# Mutating a minibinder against an ABC transporter ATPase

Our target is the ATPase component of an ABC-type nitrate/sulfonate/bicarbonate transport system from Candidatus Colimorpha enterica.

Target sequence: MSITLNGITKRYGGKTVLDDLTATLPGGVICLSGASGCGKTTLAMIIAGLLKPDSGNIGGISGNVTVMFQEPRLFPAFSALENVACAAKGGSGEAEAEKLLLSLGLTADDVKKKPCELSGGMNQRVSLARAVLFHENSGGNTVILDEPFKGLDPASKNIAAELVSSRLTPENLLVITHDGSDADLLHGTRINFPDL

Starting binder: DDDDLEEFIKEVKKKIKKNKSASPDLDADTIDYAAKKYKELKKRKKENGDDSLDKRIKFLKEILRDAFQNAKKLEDLLKN

The two are predicted to dock like this:
Amino acid sequence: MSITLNGITKRYGGKTVLDDLTATLPGGVICLSGASGCGKTTLAMIIAGLLKPDSGNIGGISGNVTVMFQEPRLFPAFSALENVACAAKGGSGEAEAEKLLLSLGLTADDVKKKPCELSGGMNQRVSLARAVLFHENSGGNTVILDEPFKGLDPASKNIAAELVSSRLTPENLLVITHDGSDADLLHGTRINFPDL
Amino acid sequence: DDDDLEEFIKEVKKKIKKNKSASPDLDADTIDYAAKKYKELKKRKKENGDDSLDKRIKFLKEILRDAFQNAKKLEDLLKN
């Protein structure tokens, strides 16, 4: 089921950021690009249900929307393992959380560390693992990843992209990125935001 | 200690009722308290096998899951 945008308008202090935006997004993997400040983040937040448009509505979203924000939003008192395991429903998730983190290149020692003890690239991968586990435990037809590969070296990026392709297969996977090679890694449809 | 936690849970439930939402606007200090208490109660349950902690652990976990995702509002929009 494709996401439909029906007359979406959003203004900030008199400046119109989205102006009667009507479009149907293709299904599958969508890599959305555009200039900073062009409105793509505002649109993504509206799709996620985190921001209310001034007018218009959205169709084609069912269930929870999983979001990976550009800022990782890790709980500082939790280890990497605890941050990811927290995404599971019920009382268990640690075994799968550990498998995800190890597959993303963290060591058994790294997964015990808190965010302040990990590099930015490691924390990015912790946040991605949490989004994967959250989506698998919560369902829904839409996942939004904001700059999921930023700051990763090429080997780590390839591993992360492989995880996304194999484990995040909702009807709609929206990836906000400035790097066209991300679309190629994910076999995604490139959309330049101003062309919507 | 346990009395402080029960008061905390009571106050968060009030905010949920007042806002008619499962995703209240909780500040960073409230989320940090919830995270620390969640970790503490998980440890106590593991060490002591105390099943009376289960409801509190579940409530704290749902606060934390909401805090990093905040996707509940979208679900409300889709339902009418």
């Amino acid at each position: 089921m494709s996401i439909t945008l029906n007359g979406i308008t959003k203004r900030y202090g008199g400046k119109t950021v989205l102006d009667d935006l009507t479009a149907t997004l293709p299904g599958g993997v969508i890599c959305l690009s555009g200039a900073s400040g062009c409105g793509k983040t505002t649109l993504a937040m509206i799709i996620a249900g985190l921001l209310k448009p001034d007018s218009g509505n959205i169709g084609g979203i069912s269930g929870n929307v999983t979001v990976m924000f550009q800022e990782p939003r890790l709980f500082p008192a939790f280890s990497a393992l605890e941050n990811v395991a927290c995404a599971a429903k019920g009382g268990s998730g640690e075994a799968e959380a550990e498998k995800l983190l190890l597959s993303l290149g963290l060591t058994a020692d790294d997964v015990k560390k808190k965010p302040c003890e990990l590099s930015g690239g490691m924390n990015q991968r912790v946040s991605l693992a949490r989004a994967v586990l959250f989506h698998e435990n919560s369902g829904g037809n839409t996942v939004i990843l904001d700059e999921p590969f930023k700051g990763l070296d090429p080997a780590s990026k390839n591993i992360a992209a492989e995880l996304v392709s194999s484990r995040l297969t909702p009807e709609n996977l929206l990836v906000i990125t400035h790097d066209g090679s991300d679309a190629d890694l994910l076999h995604g449809t490139r959309i330049n935001f101003p062309d919507l | 200690d346990d009395d402080d936690l029960e008061e905390f849970i009571k106050e968060v439930k009030k905010k949920i009722k007042k806002n008619k939402s499962a995703s209240p606007d909780l500040d960073a200090d409230t989320i940090d308290y919830a995270a620390k208490k969640y970790k503490e109660l998980k440890k106590r349950k593991k060490e002591n096998g105390d099943d009376s902690l289960d409801k509190r652990i579940k409530f704290l976990k749902e606060i934390l899951r909401d805090a990093f995702q905040n996707a509940k509002k979208l679900e409300d929009l889709l339902k009418n």

Every structure and outcome here is a computational prediction, untested by experiment.

## Step 1: Leucine 64 to phenylalanine

We begin on the binder's third helix, changing leucine 64 to phenylalanine. The leucine rests against the target's Phe75, Phe78 and Cys86.

This mutation is predicted to be harmful. The ring reaches the same partners, so it may add bulk without improving the fit. Our template, meaning the best design so far, remains the starting binder.

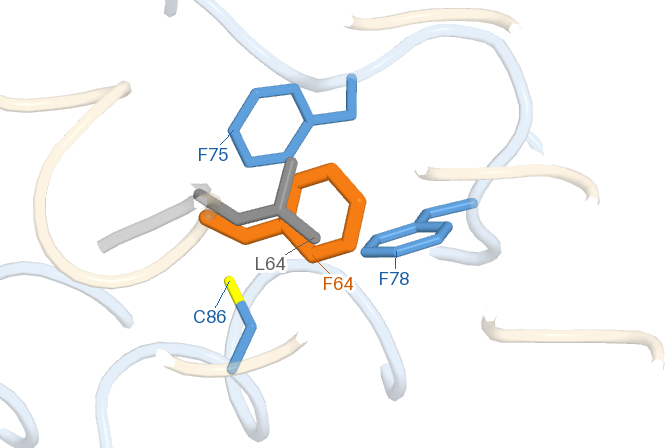
Leucine 64 to phenylalanine, with the old side chain gray, the new one orange, and target Phe75, Phe78 and Cys86 blue. Dashes in these pictures mark polar contacts in a single prediction; the discussion ignores those that don't recur across predictions.

## Step 2: Arginine 65 to histidine, phenylalanine 68 to arginine

Binder Arg65 hydrogen-bonds to the target's Ser138 and Ala87 backbone. Phe68, in the binder's following loop, touches target Phe75, Ala87, Arg130 and Phe134.

Replacing both has a strongly negative predicted effect, and the binder cannot be placed reliably. Lost hydrogen bonds or a positive charge beside target Arg130 could be responsible, but we cannot separate the mutations.

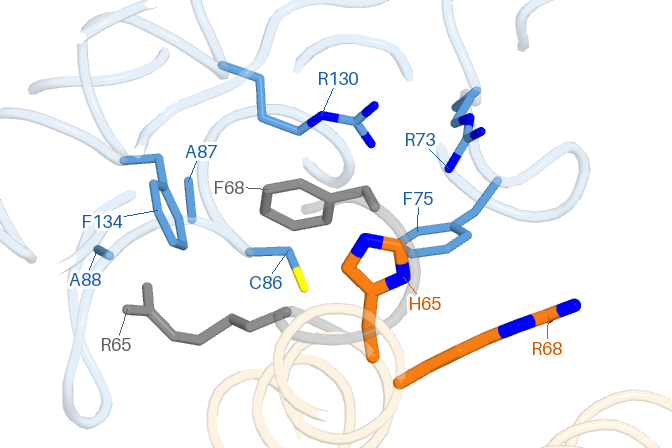
Arginine 65 to histidine and phenylalanine 68 to arginine, overlaid on the template's pose near target Ala87, Arg130 and Phe134.

## Step 3: Leucine 64 to tyrosine

Now tyrosine replaces the binder's Leu64, beside target Phe75, Phe78 and Cys86.

It is predicted to be very harmful, leaving no trustworthy arrangement of the complex. A large ring with a polar hydroxyl plausibly suits this greasy patch poorly.

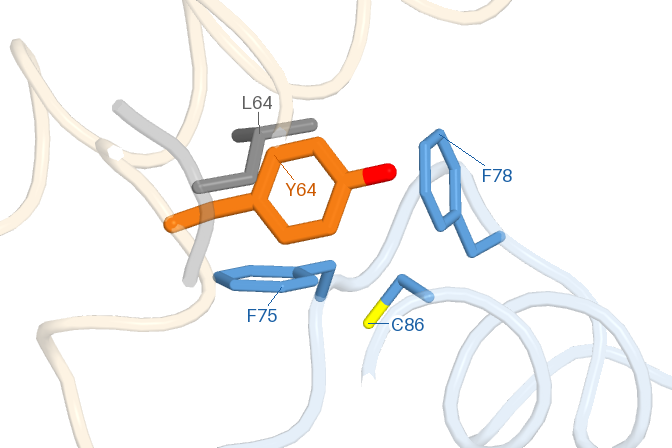
Leucine 64 to tyrosine, beside target Phe75, Phe78 and Cys86.

## Step 4: Lysine 73 to tyrosine

On the binder's fourth helix, Lys73 makes no consistent contact with the target.

Tyrosine here is predicted to be harmless, with no advantage, so we keep the template. It finds no steady partner either. Elsewhere, binder Gln69 gains a hydrogen bond to the target's Val65 backbone, while binder Phe68 leaves target Phe75 and Ala87, changes that may cancel.

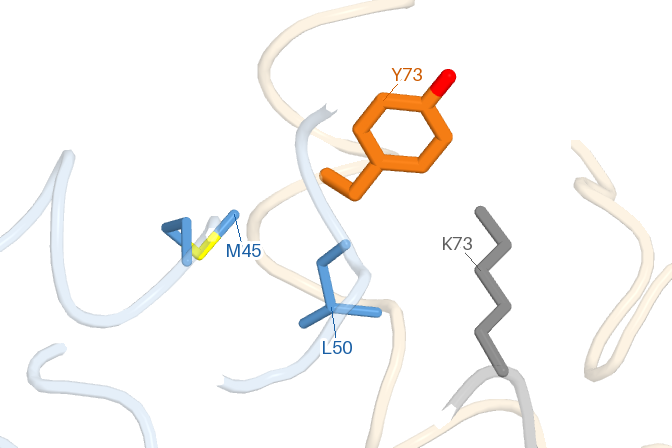
Lysine 73 to tyrosine near target Met45 and Leu50, with the template overlaid on the new pose.

## Step 5: Leucine 64 to phenylalanine, phenylalanine 68 to tyrosine

These binder residues share the target's Phe75. The leucine also meets Phe78 and Cys86, and the phenylalanine meets Ala87, Arg130 and Phe134.

The predicted effect of the pair is negative. The binder shifts, neither new ring holds a steady contact, and binder Tyr38 loses target Phe78. This suggests disrupted hydrophobic packing.

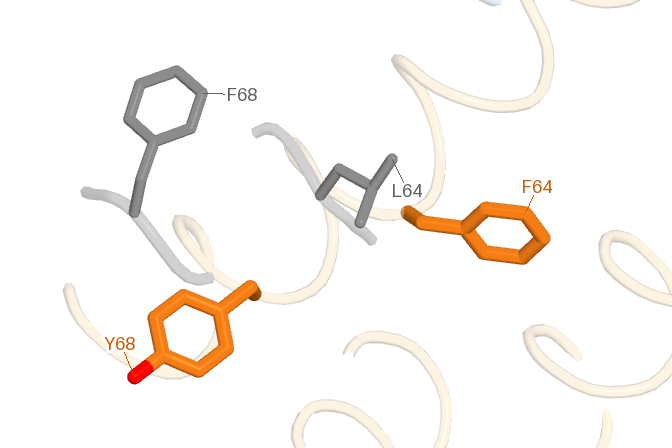
Leucine 64 to phenylalanine and phenylalanine 68 to tyrosine, with the template overlaid on the new pose.

## Step 6: Lysine 73 to phenylalanine

We return to the binder's Lys73, which lacks a regular partner, and try phenylalanine.

The predicted effect is neutral, and the template stands. The ring lies against the target's Arg73, and binder Ala67 meets target Phe75, but these extra contacts apparently add little.

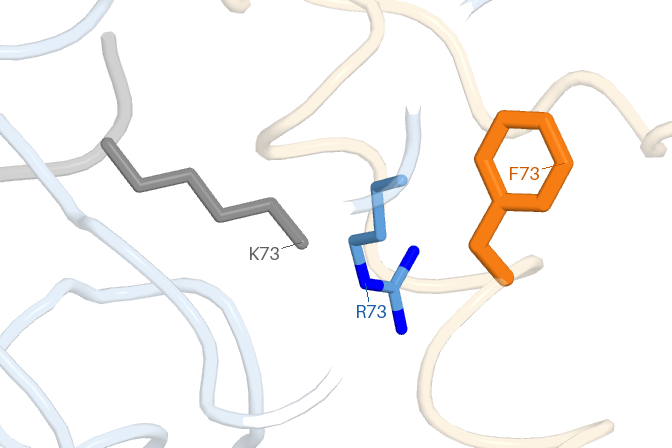
Lysine 73 to phenylalanine beside target Arg73, with the template overlaid on the new pose.

## Step 7: Lysine 61 to histidine

Lys61, on the binder's third helix, touches target Cys86 and hydrogen-bonds to the backbone of Ala88 and Gly90 in a target loop.

Histidine is predicted to be helpful, and it joins the template. It hydrogen-bonds to the backbone of target Cys86 and Ala88 while resting against Cys86, Lys89 and Gly90. A compact polar ring probably fits this loop better than a flexible chain.

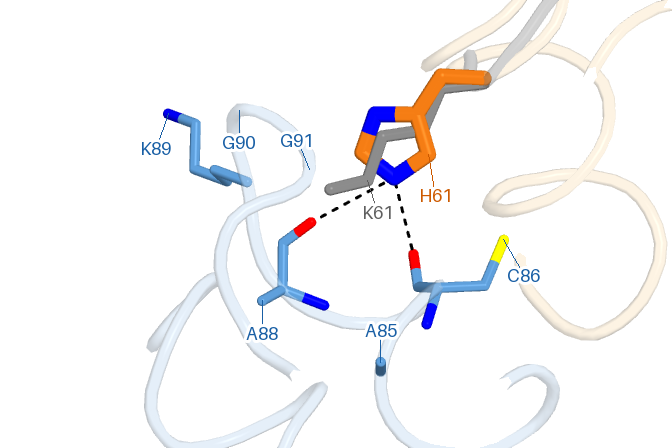
Lysine 61 to histidine, among target Cys86, Ala88, Lys89 and Gly90.

## Step 8: Leucine 64 to methionine

In the updated template, binder Leu64 touches target Phe75 and Phe78. We substitute methionine.

The predicted effect is negative. Methionine keeps both partners and adds target Cys86, so the contacts alone don't explain the result. Perhaps leucine's shorter, branched shape matters.

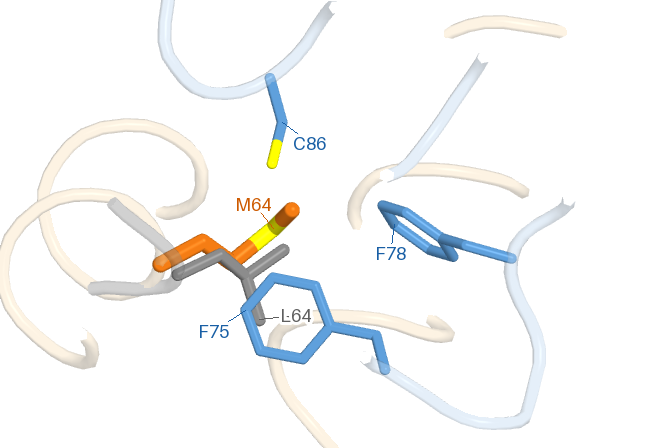
Leucine 64 to methionine, beside target Phe75, Phe78 and Cys86.

## Step 9: Lysine 39 to leucine

On the binder's second helix, Lys39 forms a salt bridge with target Glu82, hydrogen-bonds to the Ala77 backbone and touches Phe78.

Leucine has a positive predicted effect, and we carry it forward. It gives up both polar interactions but lies against target Phe78 and Glu82. Meanwhile, binder His61 gains target Gly91, and binder Phe68 loses target Phe75 and Ala87. Covering Phe78 with a hydrophobic side chain may be worth more than polar bonds that compete with water.

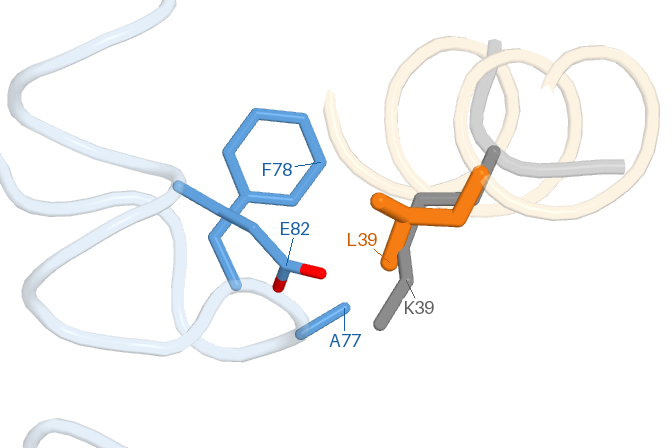
Lysine 39 to leucine, near target Ala77, Phe78 and Glu82.

## Step 10: Phenylalanine 68 to tyrosine

Binder Phe68 now leans on target Arg130 and Phe134. Tyrosine adds just a hydroxyl.

That addition is predicted to be very harmful, and no dependable pose emerges. The hydroxyl may lack a partner in this setting, though we have no contacts to check.

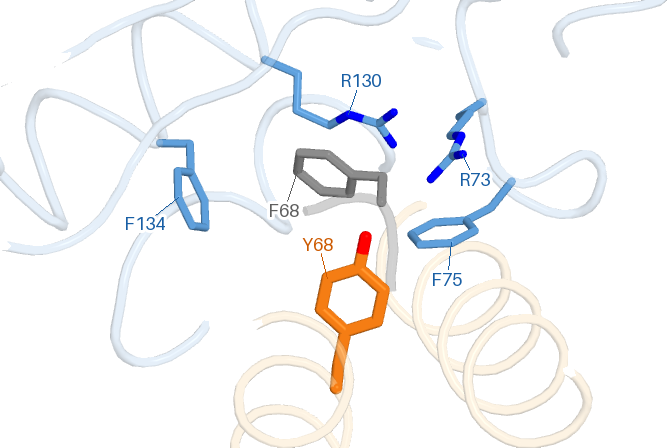
Phenylalanine 68 to tyrosine, overlaid on the template's pose near target Arg73, Phe75, Arg130 and Phe134.

## Step 11: Alanine 35 to glutamate

Next, glutamate replaces Ala35, which sits on the binder's second helix against target Phe78.

Here the predicted effect is negative. Glutamate touches the target from Phe75 through Phe78 and hydrogen-bonds to the Ala77 backbone, while binder Lys36 loses Ala77 and binder Leu39 trades Glu82 for Ala77. Placing a charge against this largely nonpolar loop probably costs more than the contacts return.

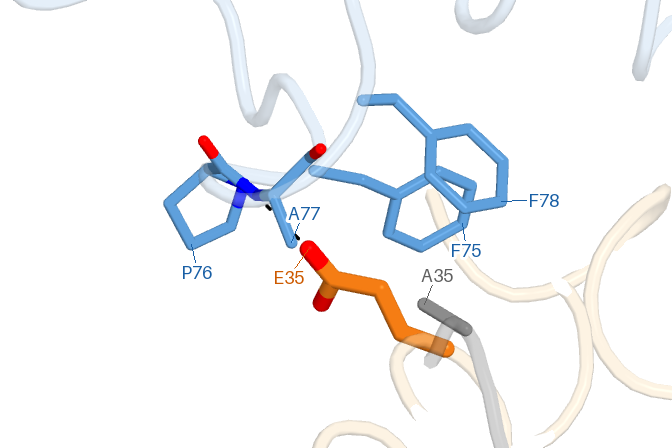
Alanine 35 to glutamate, along target Phe75, Pro76, Ala77 and Phe78.

## Step 12: Glutamine 69 to lysine

The binder's loop residue Gln69 touches target Thr66, Val67 and Phe134, and hydrogen-bonds to the Val67 backbone.

Lysine is predicted to be harmful. It bonds to the target's Val65 backbone instead and keeps Phe134, while binder Phe68 regains target Phe75. Reduced packing around target Val67 may explain the setback.

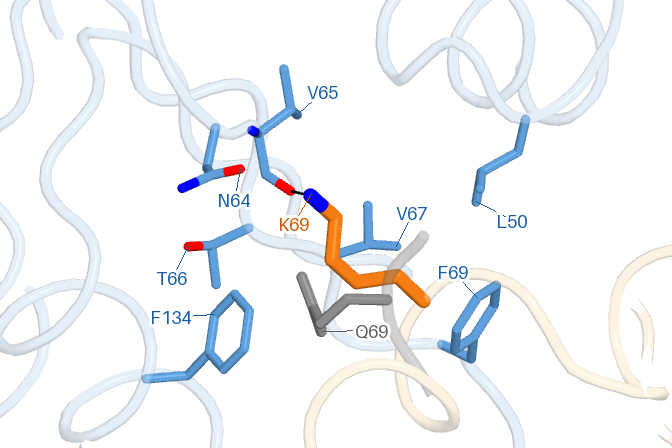
Glutamine 69 to lysine, near target Val65, Thr66, Val67 and Phe134.

## Step 13: Histidine 61 to phenylalanine, phenylalanine 68 to tyrosine

Binder His61 bonds to the backbone of target Cys86 and Ala88, while binder Phe68 meets target Arg130 and Phe134.

Changing both is predicted to be severely harmful, with the binder's placement left uncertain. Phenylalanine cannot make histidine's hydrogen bonds, but the tyrosine alone already does great damage, so its partner's share is unclear.

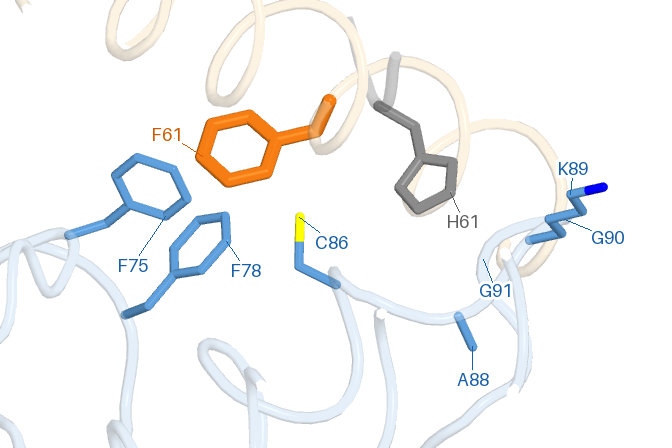
Histidine 61 to phenylalanine, overlaid on the template's pose near target Cys86, Ala88, Lys89 and Gly90.

## Step 14: Leucine 39 to tyrosine, leucine 64 to arginine

Both binder leucines touch target Phe78. The first also reaches Glu82, and the second Phe75.

The predicted effect is strongly negative, and we get no convincing complex. Arginine's charge in a hydrophobic patch is a likely problem, although tyrosine's bulk could contribute.

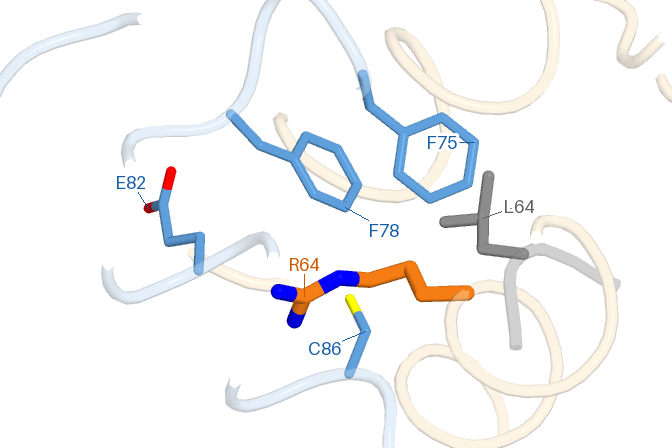
Leucine 64 to arginine, with target Phe75, Phe78, Glu82 and Cys86.

## Step 15: Phenylalanine 68 to tyrosine, glutamine 69 to lysine

Now we mutate two neighbors in the binder's loop. Phe68 touches target Arg130 and Phe134, and Gln69 touches target Thr66, Val67 and Phe134.

Together the mutations are predicted to be helpful, although each alone is harmful, and both enter the template. Binder Tyr68 hydrogen-bonds to the target's Val67 backbone, nestles against Phe69, Phe75 and Arg130, and bonds through its own backbone to target Arg73. Binder Lys69 bonds to the target's Val65 backbone and touches Val67 and Phe69. Plausibly, removing the glutamine frees Val67 to partner the tyrosine.

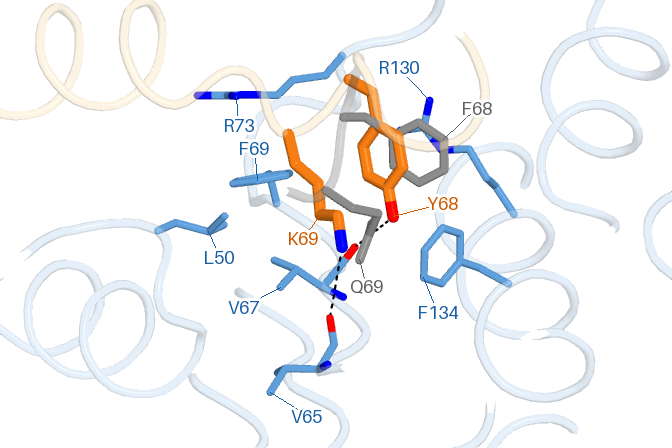
Phenylalanine 68 to tyrosine and glutamine 69 to lysine, among target Val65, Val67, Phe69, Arg73 and Arg130.

## Step 16: Alanine 35 to glutamate, leucine 64 to phenylalanine

In this template, binder Ala35 touches target Phe78, and binder Leu64 touches target Phe75.

The pair has a strongly negative predicted effect, and the binder's position is unresolved. Each mutation is unfavorable alone on an earlier template, and their charge and bulk may compound on the same patch.

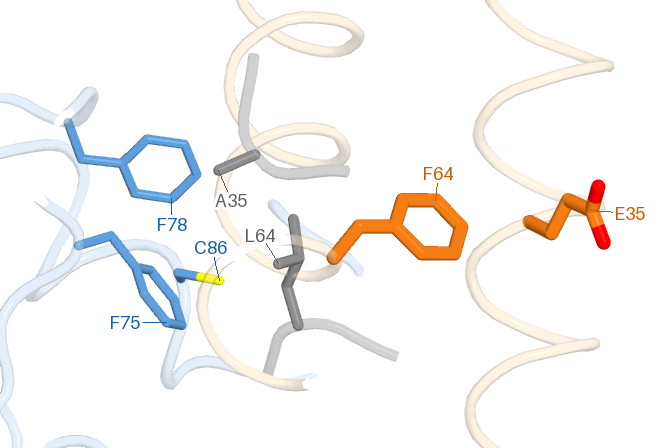
Alanine 35 to glutamate and leucine 64 to phenylalanine, overlaid on the template's pose near target Phe75, Phe78 and Cys86.

## What this target wants

The best design comes from step 15. It carries lysine 39 to leucine, lysine 61 to histidine, phenylalanine 68 to tyrosine and glutamine 69 to lysine. Relative to the start, their combined predicted effect is strongly positive, and the interface is modelled with confidence.

Final binder: DDDDLEEFIKEVKKKIKKNKSASPDLDADTIDYAAKKYLELKKRKKENGDDSLDKRIKFLHEILRDAYKNAKKLEDLLKN

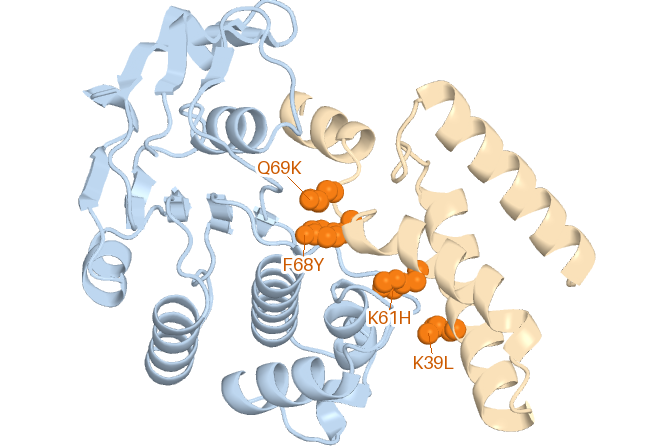
The final complex, with the target pale blue, the binder pale orange and the mutated side chains as orange spheres.

The predictions favor nonpolar packing over the target's Phe75 and Phe78, supplied by binder Ile31, Ala35, Tyr38, Leu39 and Leu64. Around target Cys86 through Ala88, they favor side chains that hydrogen-bond to backbone, here binder His61 and Arg65, although the arginine is never tested alone. Beside target Val65 and Val67, they favor binder Tyr68 and Lys69 as a pair.

They argue against making either of those loop mutations without the other, putting glutamate at binder position 35, or replacing binder Leu64 with something longer or aromatic. Aromatic rings at binder position 73 bring no predicted gain, and throughout, extra contacts alone do not ensure a better design.